The target is translation initiation factor IF-3 from an uncultured Oscillibacter species.

Target sequence: MNYGKFRFEQSKREKEARKNQHVVEIKEIRMSPGIDIGDFNTKLKNAQKFIAEGNRVKVSVRFRGREMAHTDIGRTLLKRFAEQCAETAALDKDAKLEGRMMSIFLSPKTGK

Starting minibinder: HRLLDMIFDKILPFSNLLDYLEDIEGDIEDIEDAVREARELSDRTRRRLLNKIDIILNSVRNAIRDVRNIMKKLRELEQAVKEALSQ

Predicted complex (target, then binder):
């Protein structure tokens, strides 16, 4: 009996089943309201990578106390972010401000 | 391209570090605002504490600037590699 081959093939099947049953994770991406275009593009590329891997992405803007008078800036940033992901992701929830954090959620489109 | 992926993967830790430094800057600004508004402090004590906070904020802001510069240079390297690979 080839026990070692059996154990290897069983472990492989378990890994494949786990991947197929993997709970969609929520990856988090943060921005400041004053984010520069270079870092914005870095975070966008990272979010698109997460989306391509099948993950839902929470994208948020954290406001400092001094920035709370200008939360529209964060709404504009999140709108741009969602628009640039629109080919591969759907916007699940409109921007919602909770405390000092404004967030949206992006989910991979299922129409493969 | 794997080389481009390697460079991008090295930018990400600096982007995370930048987020963390900006959180620290904001938290210190909250402390500064609380010191400015604290009625239990004498004017002399308030001034002394604000001077100490200014020194800390300058240090954090310098670190933020340095991290942004590093990220800019890494993005320039990524672009240069991308252009070289497309020739």
């Amino acid at each position: 009996m080839n026990y070692g081959k059996f154990r290897f093939e069983q472990s492989k099947r378990e890994k494949e089943a786990r991947k197929n049953q993997h709970v969609v994770e929520i990856k988090e991406i943060r921005m400041s309201p004053g984010i520069d275009i270079g870092d914005f593009n870095t975070k966008l590329k990272n979010a698109q990578k997460f989306i391509a891997e099948g993950n839902r992405v929470k994208v948020s803007v954290r406001f400092r106390g001094r920035e709370m008078a200008h939360t529209d800036i964060g709404r504009t940033l999140l709108k741009r972010f969602a628009e640039q992901c629109a080919e591969t992701a759907a916007l699940d929830k409109d921007a919602k401000l909770e405390g000092r954090m404004m967030s949206i959620f992006l989910s991979p489109k299922t129409g493969k | 391209h794997r080389l481009l992926d390697m460079i991008f993967d090295k930018i990400l830790p600096f982007s995370n570090l930048l987020d963390y430094l900006e959180d620290i800057e904001g938290d210190i600004e909250d402390i500064e605002d609380a010191v400015r508004e604290a009625r239990e402090l004498s004017d002399r004590t308030r001034r002394r504490l604000l001077n100490k906070i200014d020194i800390i904020l300058n240090s954090v802001r310098n670190a933020i600037r340095d991290v942004r510069n590093i990220m800019k240079k890494l993005r320039e390297l990524e672009q240069a590699v991308k252009e070289a690979l497309s020739q």

All structures and binding effects described here are inferred by computation rather than observed in experiments.

What does Asp19His/Glu22Lys/Asp27Arg do to the starting design? The binder's Asp19 forms a salt bridge with target Lys43, Glu22 grazes target Ser32 and Arg64, and Asp27 pairs with target Arg62.

Predicted binding is much weaker, and no reliable pose emerges. Removing acids and adding positive charge probably suits this basic surface poorly. The starting design remains the parent, the best design so far.

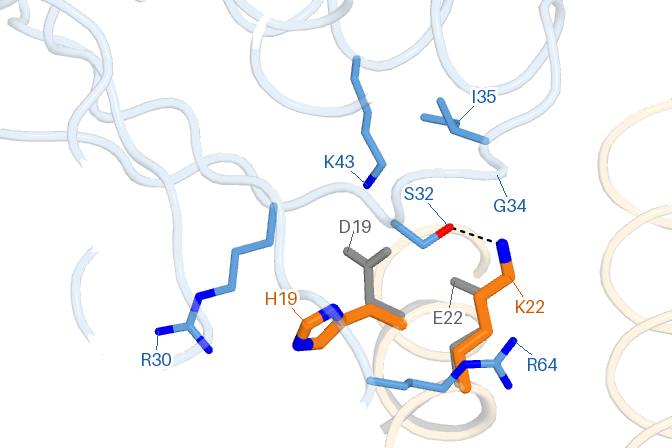
Asp19His/Glu22Lys near target Arg30, Ser32, Lys43 and Arg64, with old side chains gray, new ones orange and target residues blue. Throughout, dashed lines are the polar contacts of just the one model drawn; the description keeps to bonds found in a majority of the models.

How does Phe8Arg/Asp19Ala/Glu25Asp/Arg75Asn fare? On the binder's first helix, Phe8 rests against target Thr42, Lys45 and Asn46, while Asp19 and Glu25 pair with target Lys43 and Arg64. On the second, Arg75 lies against target Gly38.

Computed binding goes down sharply, and the parent stays. The binder cannot be placed with confidence, perhaps because it loses an aromatic contact and a salt bridge together.

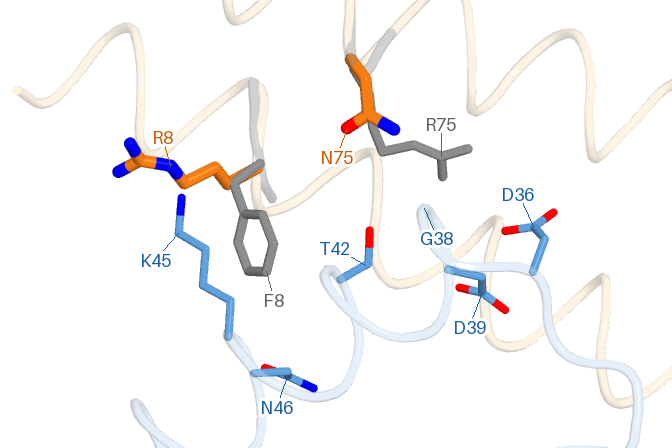
Phe8Arg/Arg75Asn laid onto the parent's pose, near target Gly38, Thr42, Lys45 and Asn46.

What about Glu22Thr/Glu25Gln/Arg75Trp? The binder's Glu22 brushes target Ser32 and Arg64, Glu25 lies along that arginine in a salt bridge, and Arg75 meets target Gly38.

Predicted binding is improved, and this design becomes the parent. Thr22 and Gln25 both lean on target Arg64, while Trp75 covers target Gly38 and Asp39 and hydrogen-bonds to Thr42. Glycine leaves room for a broad ring, which may help offset lost contacts between binder Asp23 and Asp27 and target Arg62, though no swap is tested alone.

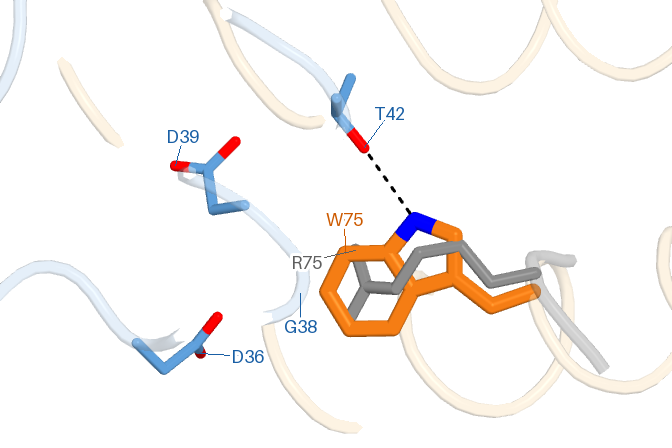
Arg75Trp beside target Asp36, Gly38, Asp39 and Thr42.

What follows from Ser15Gly/Asp19Lys/Trp75Tyr? The binder's Ser15 hydrogen-bonds to target Asp39 and Lys43, Asp19 meets target Arg30 and Lys43, and Trp75 contacts target Gly38, Asp39 and Thr42.

The trial is predicted to be severely damaging and is dropped. Without a dependable pose the cause is uncertain, but glycine cannot supply serine's hydroxyl, and the new lysine may repel target Lys43.

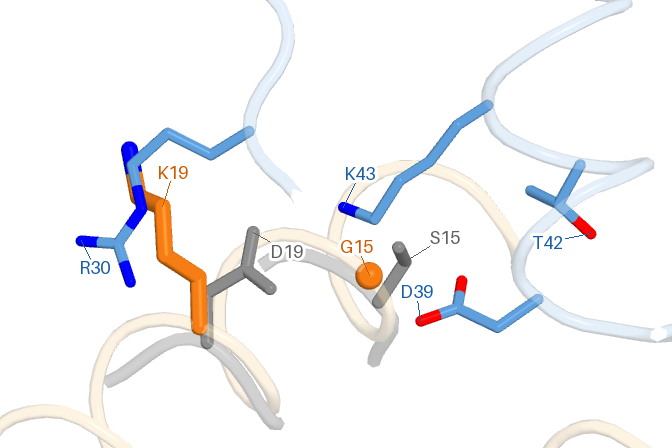
Ser15Gly/Asp19Lys laid onto the parent's pose, near target Arg30, Asp39, Thr42 and Lys43.

How does the parent respond to Phe8Trp/Gln25Glu/Arg65Lys? Its Phe8 sits against target Thr42, Lys45 and Asn46, Gln25 rests on target Arg64, and Arg65 has no lasting target contact.

Predicted binding is reduced, so the parent is kept. Trp8 touches the same residues, Glu25 trades packing for a salt bridge with target Arg64, and binder Asp27 regains its bridge to target Arg62. These contacts do not explain the decline, but they suggest that extra salt bridges need not help.

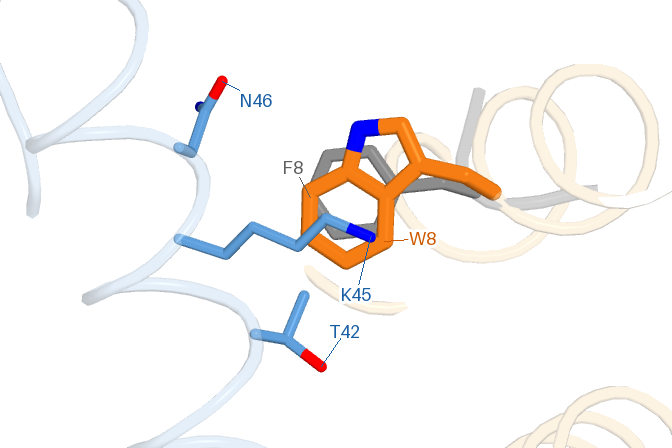
Phe8Trp beside target Thr42, Lys45 and Asn46.

What happens with Thr22Trp/Glu32Gln/Trp75His? The binder's Thr22 touches target Arg64, Glu32 pairs with target Arg66, and Trp75 spans target Gly38, Asp39 and Thr42.

Computed binding goes down steeply, and the swaps are discarded. Trp22 reaches target Ser32, Gly34 and Arg64, and some contacts appear elsewhere. However, Gln32 makes only a hydrogen bond to target Arg66, and His75 keeps only the bond to target Thr42. The lost charge pair and ring packing may outweigh the gains.

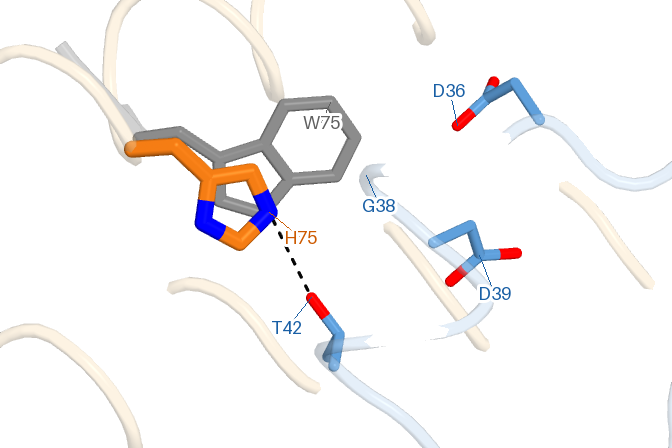
Trp75His beside target Asp36, Gly38, Asp39 and Thr42.

Where does Ser15Asp/Thr22Tyr/Trp75Thr lead? The binder's Ser15 bonds to target Asp39 and Lys43, Thr22 meets target Arg64, and Trp75 covers target Gly38 and Asp39.

Predicted binding is far weaker, with no trustworthy pose, and the parent stands. The new aspartate plausibly repels target Asp39, while threonine is probably too small to replace the tryptophan ring.

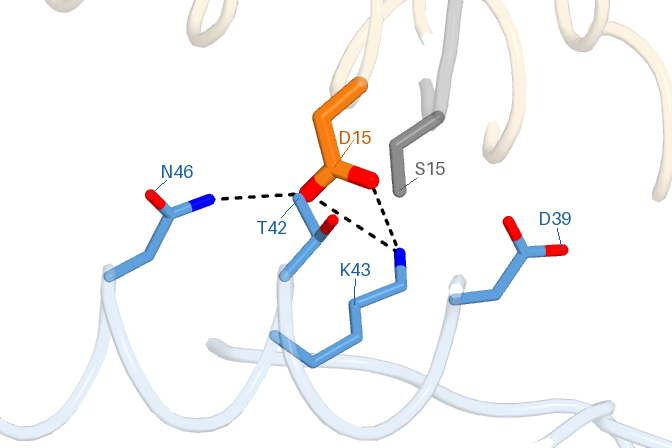
Ser15Asp near target Asp39, Thr42, Lys43 and Asn46.

What is the effect of Met6Ala/Ile11Leu/Glu78Tyr? The binder's Met6 makes no persistent target contact, Ile11 grazes target Thr42, and Glu78 forms a salt bridge with target Lys45.

The trial is predicted to be advantageous and supplies the new parent. Leu11 and Tyr78 only brush the same partners. Elsewhere, binder Leu18 settles against target Asp39 as Trp75 leaves it, and binder Arg68 gains packing against target Asp36 and a hydrogen bond to the Gly34 backbone. The benefit may come from a subtle reseating of the helices.

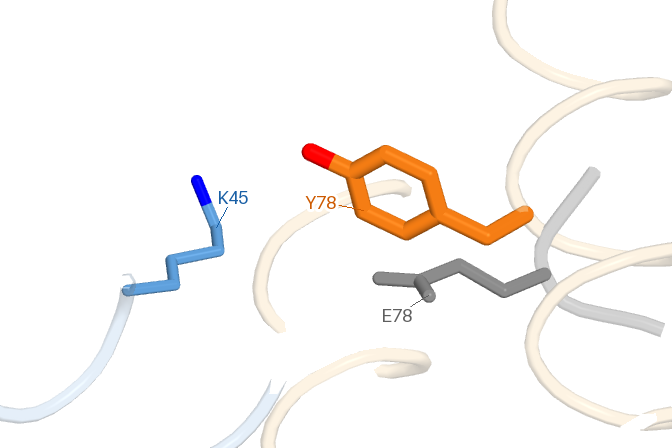
Glu78Tyr beside target Lys45.

How does Leu11Met/Asp33Glu/Met71Tyr compare? The binder's Leu11 lightly touches target Thr42, Asp33 pairs with target Arg66, and Met71 nestles against target Asp39 and Thr42.

These swaps are predicted to impair binding greatly and are not kept. No clear pose forms. A rigid tyrosine may not fit where flexible methionine does, although either other swap could contribute.

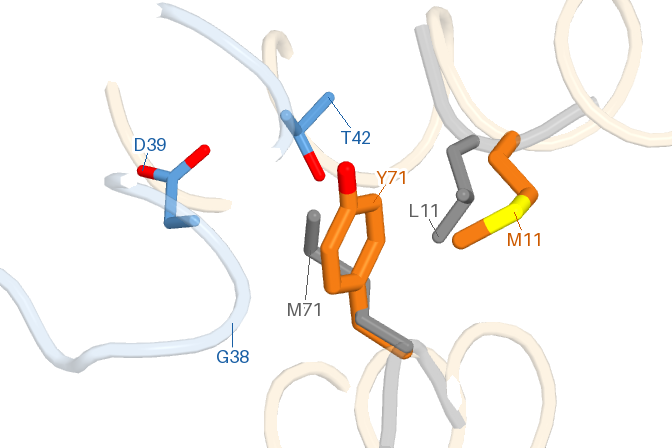
Leu11Met/Met71Tyr laid onto the parent's pose, near target Gly38, Asp39 and Thr42.

What comes of Leu12Ser/Leu18Arg/Met71Gln/Tyr78Glu? The binder's Leu12 rests on target Asn46, Leu18 on target Asp39, and Met71 on target Asp39 and Thr42, while Tyr78 skims target Lys45.

Predicted binding is weaker, and the parent remains. Every new side chain finds a polar partner: Ser12 and Gln71 hydrogen-bond to target Asn46 and Asp39 respectively, Arg18 bridges target Asp36 and Asp39, and Glu78 pairs with target Lys45. Yet binder Arg68 loses its hold on target Gly34 and Asp36. Polar contacts compete with water and may not repay the lost packing.

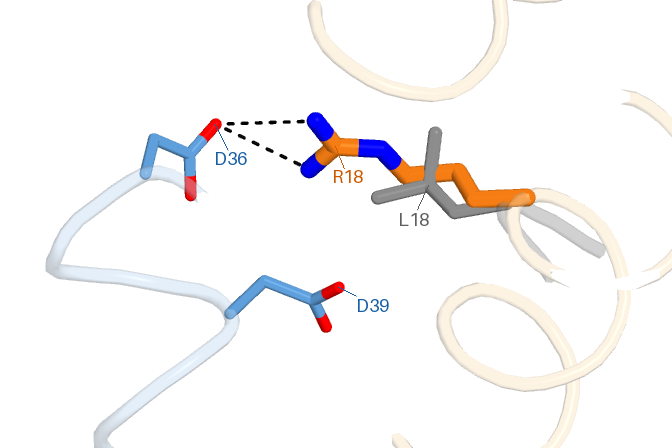
Leu18Arg beside target Asp36 and Asp39.

What does Phe8Tyr/Asp19Ala/Asp30Met/Arg36Phe bring? The binder's Phe8 contacts target Thr42, Lys45 and Asn46, Asp19 engages target Arg30 and Lys43, Asp30 pairs with target Arg100, and Arg36 sits near the like-charged target Arg66.

Computed binding goes down heavily, leaving no credible pose, and the variant is set aside. Losing the salt bridges may cost more than any relief of repulsion returns.

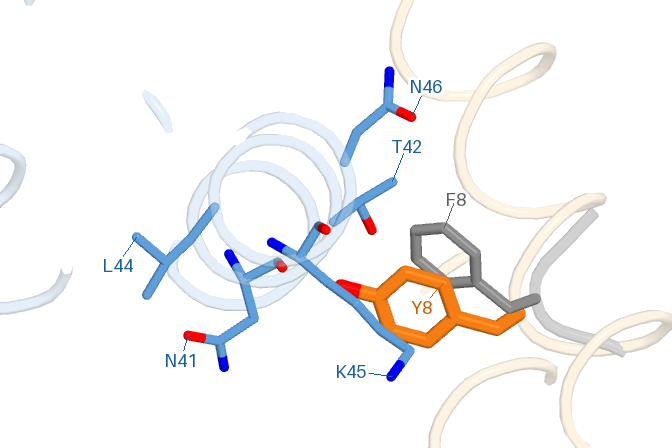
Phe8Tyr laid onto the parent's pose, near target Thr42, Lys45 and Asn46.

And Ser15Ala/Glu29Lys/Asp30Gly? The binder's Ser15 bonds to target Asp39 and Lys43, Glu29 bridges target Arg64 and Arg66, and Asp30 pairs with target Arg100.

Predicted binding is greatly reduced, so the parent is retained. The binder's placement is unresolved, but lysine between two arginines is likely to be repelled, and the other swaps strip away polar partners.

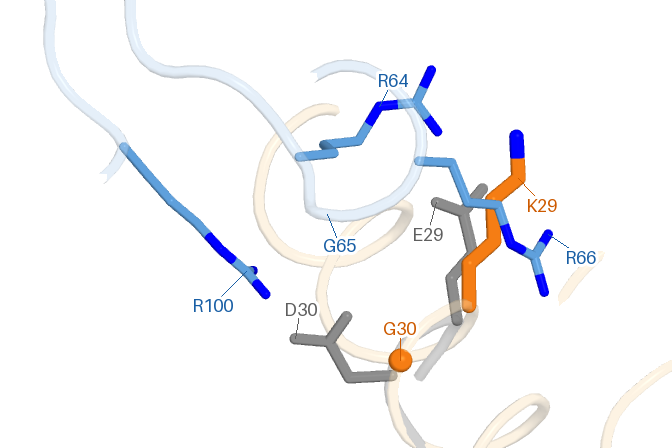
Glu29Lys/Asp30Gly laid onto the parent's pose, near target Arg64, Arg66 and Arg100.

How does Lys10Tyr/Pro13Ala/Arg65Lys/Lys73Phe turn out? None of these binder residues touches the target consistently.

Computed binding goes up, making this the parent. The new residues have no regular target contact either, so the interface offers no explanation. Replacing proline with alanine may steady the first helix, but the trial does not isolate that swap.

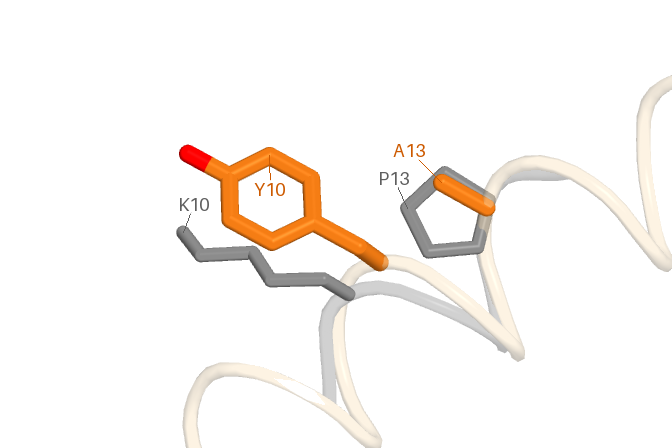
Lys10Tyr/Pro13Ala, with no target residue close enough to be drawn.

What results from Phe8Tyr/Asp33Glu/Arg68Lys? The binder's Phe8 lies against target Thr42, Lys45 and Asn46, Asp33 pairs with target Arg66, and Arg68 holds target Asp36 and the Gly34 backbone.

Though chemically conservative, the swaps are predicted to be highly damaging and are left behind. No convincing pose is found. Lysine may be unable to reproduce arginine's spread of contacts, but Phe8Tyr and Asp33Glu each appear in earlier steep losses and are also suspect.

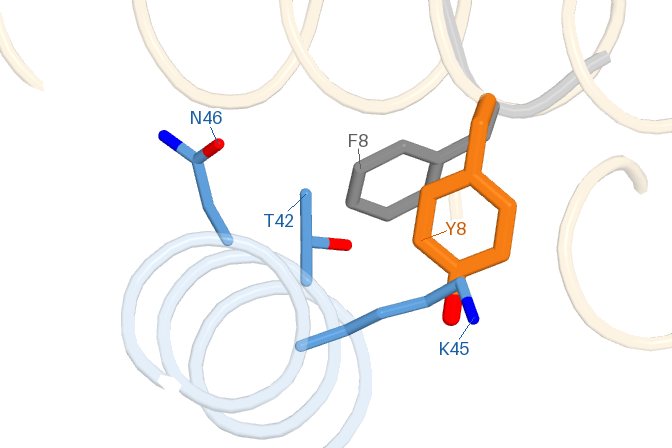
Phe8Tyr overlaid on the parent's pose, beside target Thr42, Lys45 and Asn46.

What changes with Phe8Leu/Glu29Arg/Trp75Arg? The binder's Phe8 meets target Thr42, Lys45 and Asn46, Glu29 pairs with target Arg64 and Arg66, and Trp75 covers target Gly38, Asn41 and Thr42.

Predicted binding is much weaker, with no settled pose, and the parent holds. Charge reversal beside the target's arginines and the loss of both aromatic side chains are plausible causes.

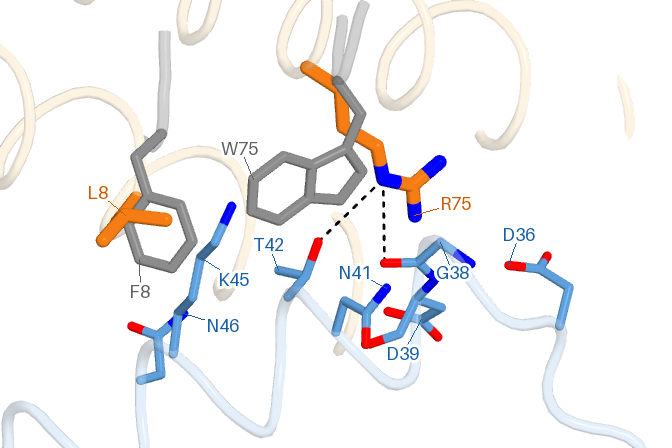
Phe8Leu/Trp75Arg near target Gly38, Asn41, Thr42, Lys45 and Asn46.

How does Leu11Tyr/Glu29Ala/Asp30Glu perform? The binder's Leu11 grazes target Thr42, Glu29 bridges target Arg64 and Arg66, and Asp30 pairs with target Arg100.

The trial is predicted to impair binding severely and is not carried forward. The pose is uncertain. Alanine cannot make Glu29's salt bridges, which may matter, as may the added bulk at binder position 11.

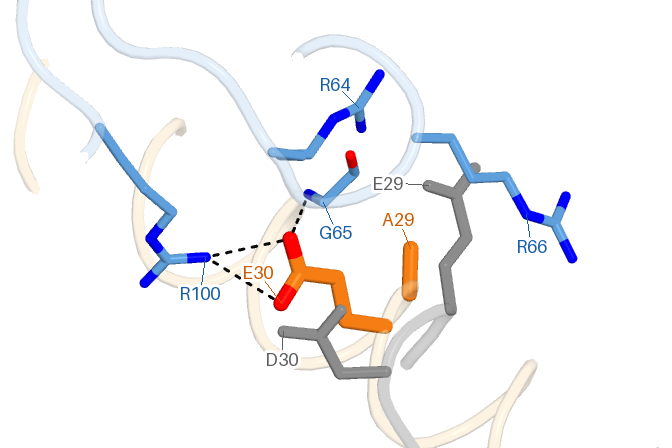
Glu29Ala/Asp30Glu near target Arg64, Arg66 and Arg100.

Which design is best overall?

It combines Glu22Thr/Glu25Gln/Arg75Trp, Met6Ala/Ile11Leu/Glu78Tyr and Lys10Tyr/Pro13Ala/Arg65Lys/Lys73Phe. Its predicted binding is far stronger than the starting design's, and its interface is modelled with confidence.

Final sequence: HRLLDAIFDYLLAFSNLLDYLTDIQGDIEDIEDAVREARELSDRTRRRLLNKIDIILNSVRNAIKDVRNIMKFLWELYQAVKEALSQ

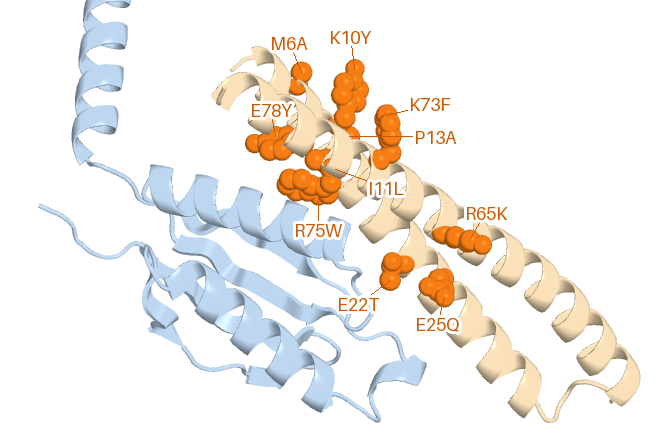
The whole final complex, with the target pale blue, the binder pale orange and side chains that differ from the start as orange spheres.

What does this target want from a binder?

The predictions favor acids along the binder's first helix: Asp19 for target Lys43, Asp23 for target Arg30 and Arg62, Glu29 for target Arg64 and Arg66, Asp30 for target Arg100, and Glu32 and Asp33 for target Arg66. Neutral Thr22 and Gln25 can lie against target Arg64.

Along the target helix from Gly38 to Asn46, they favor packing by binder Phe8, Leu12, Leu18, Met71 and Trp75. Polar contacts complete the fit, with binder Ser15 bonding to target Asp39 and Lys43, binder Arg68 to target Gly34 and Asp36, and binder Tyr78 to target Lys45.

They disfavor removing or reversing the charge at binder positions 19, 29 and 30, replacing Phe8 or Ser15, shrinking Trp75, and trading nonpolar packing for polar contacts. Because every trial combines swaps, these preferences are inferences from groups of changes.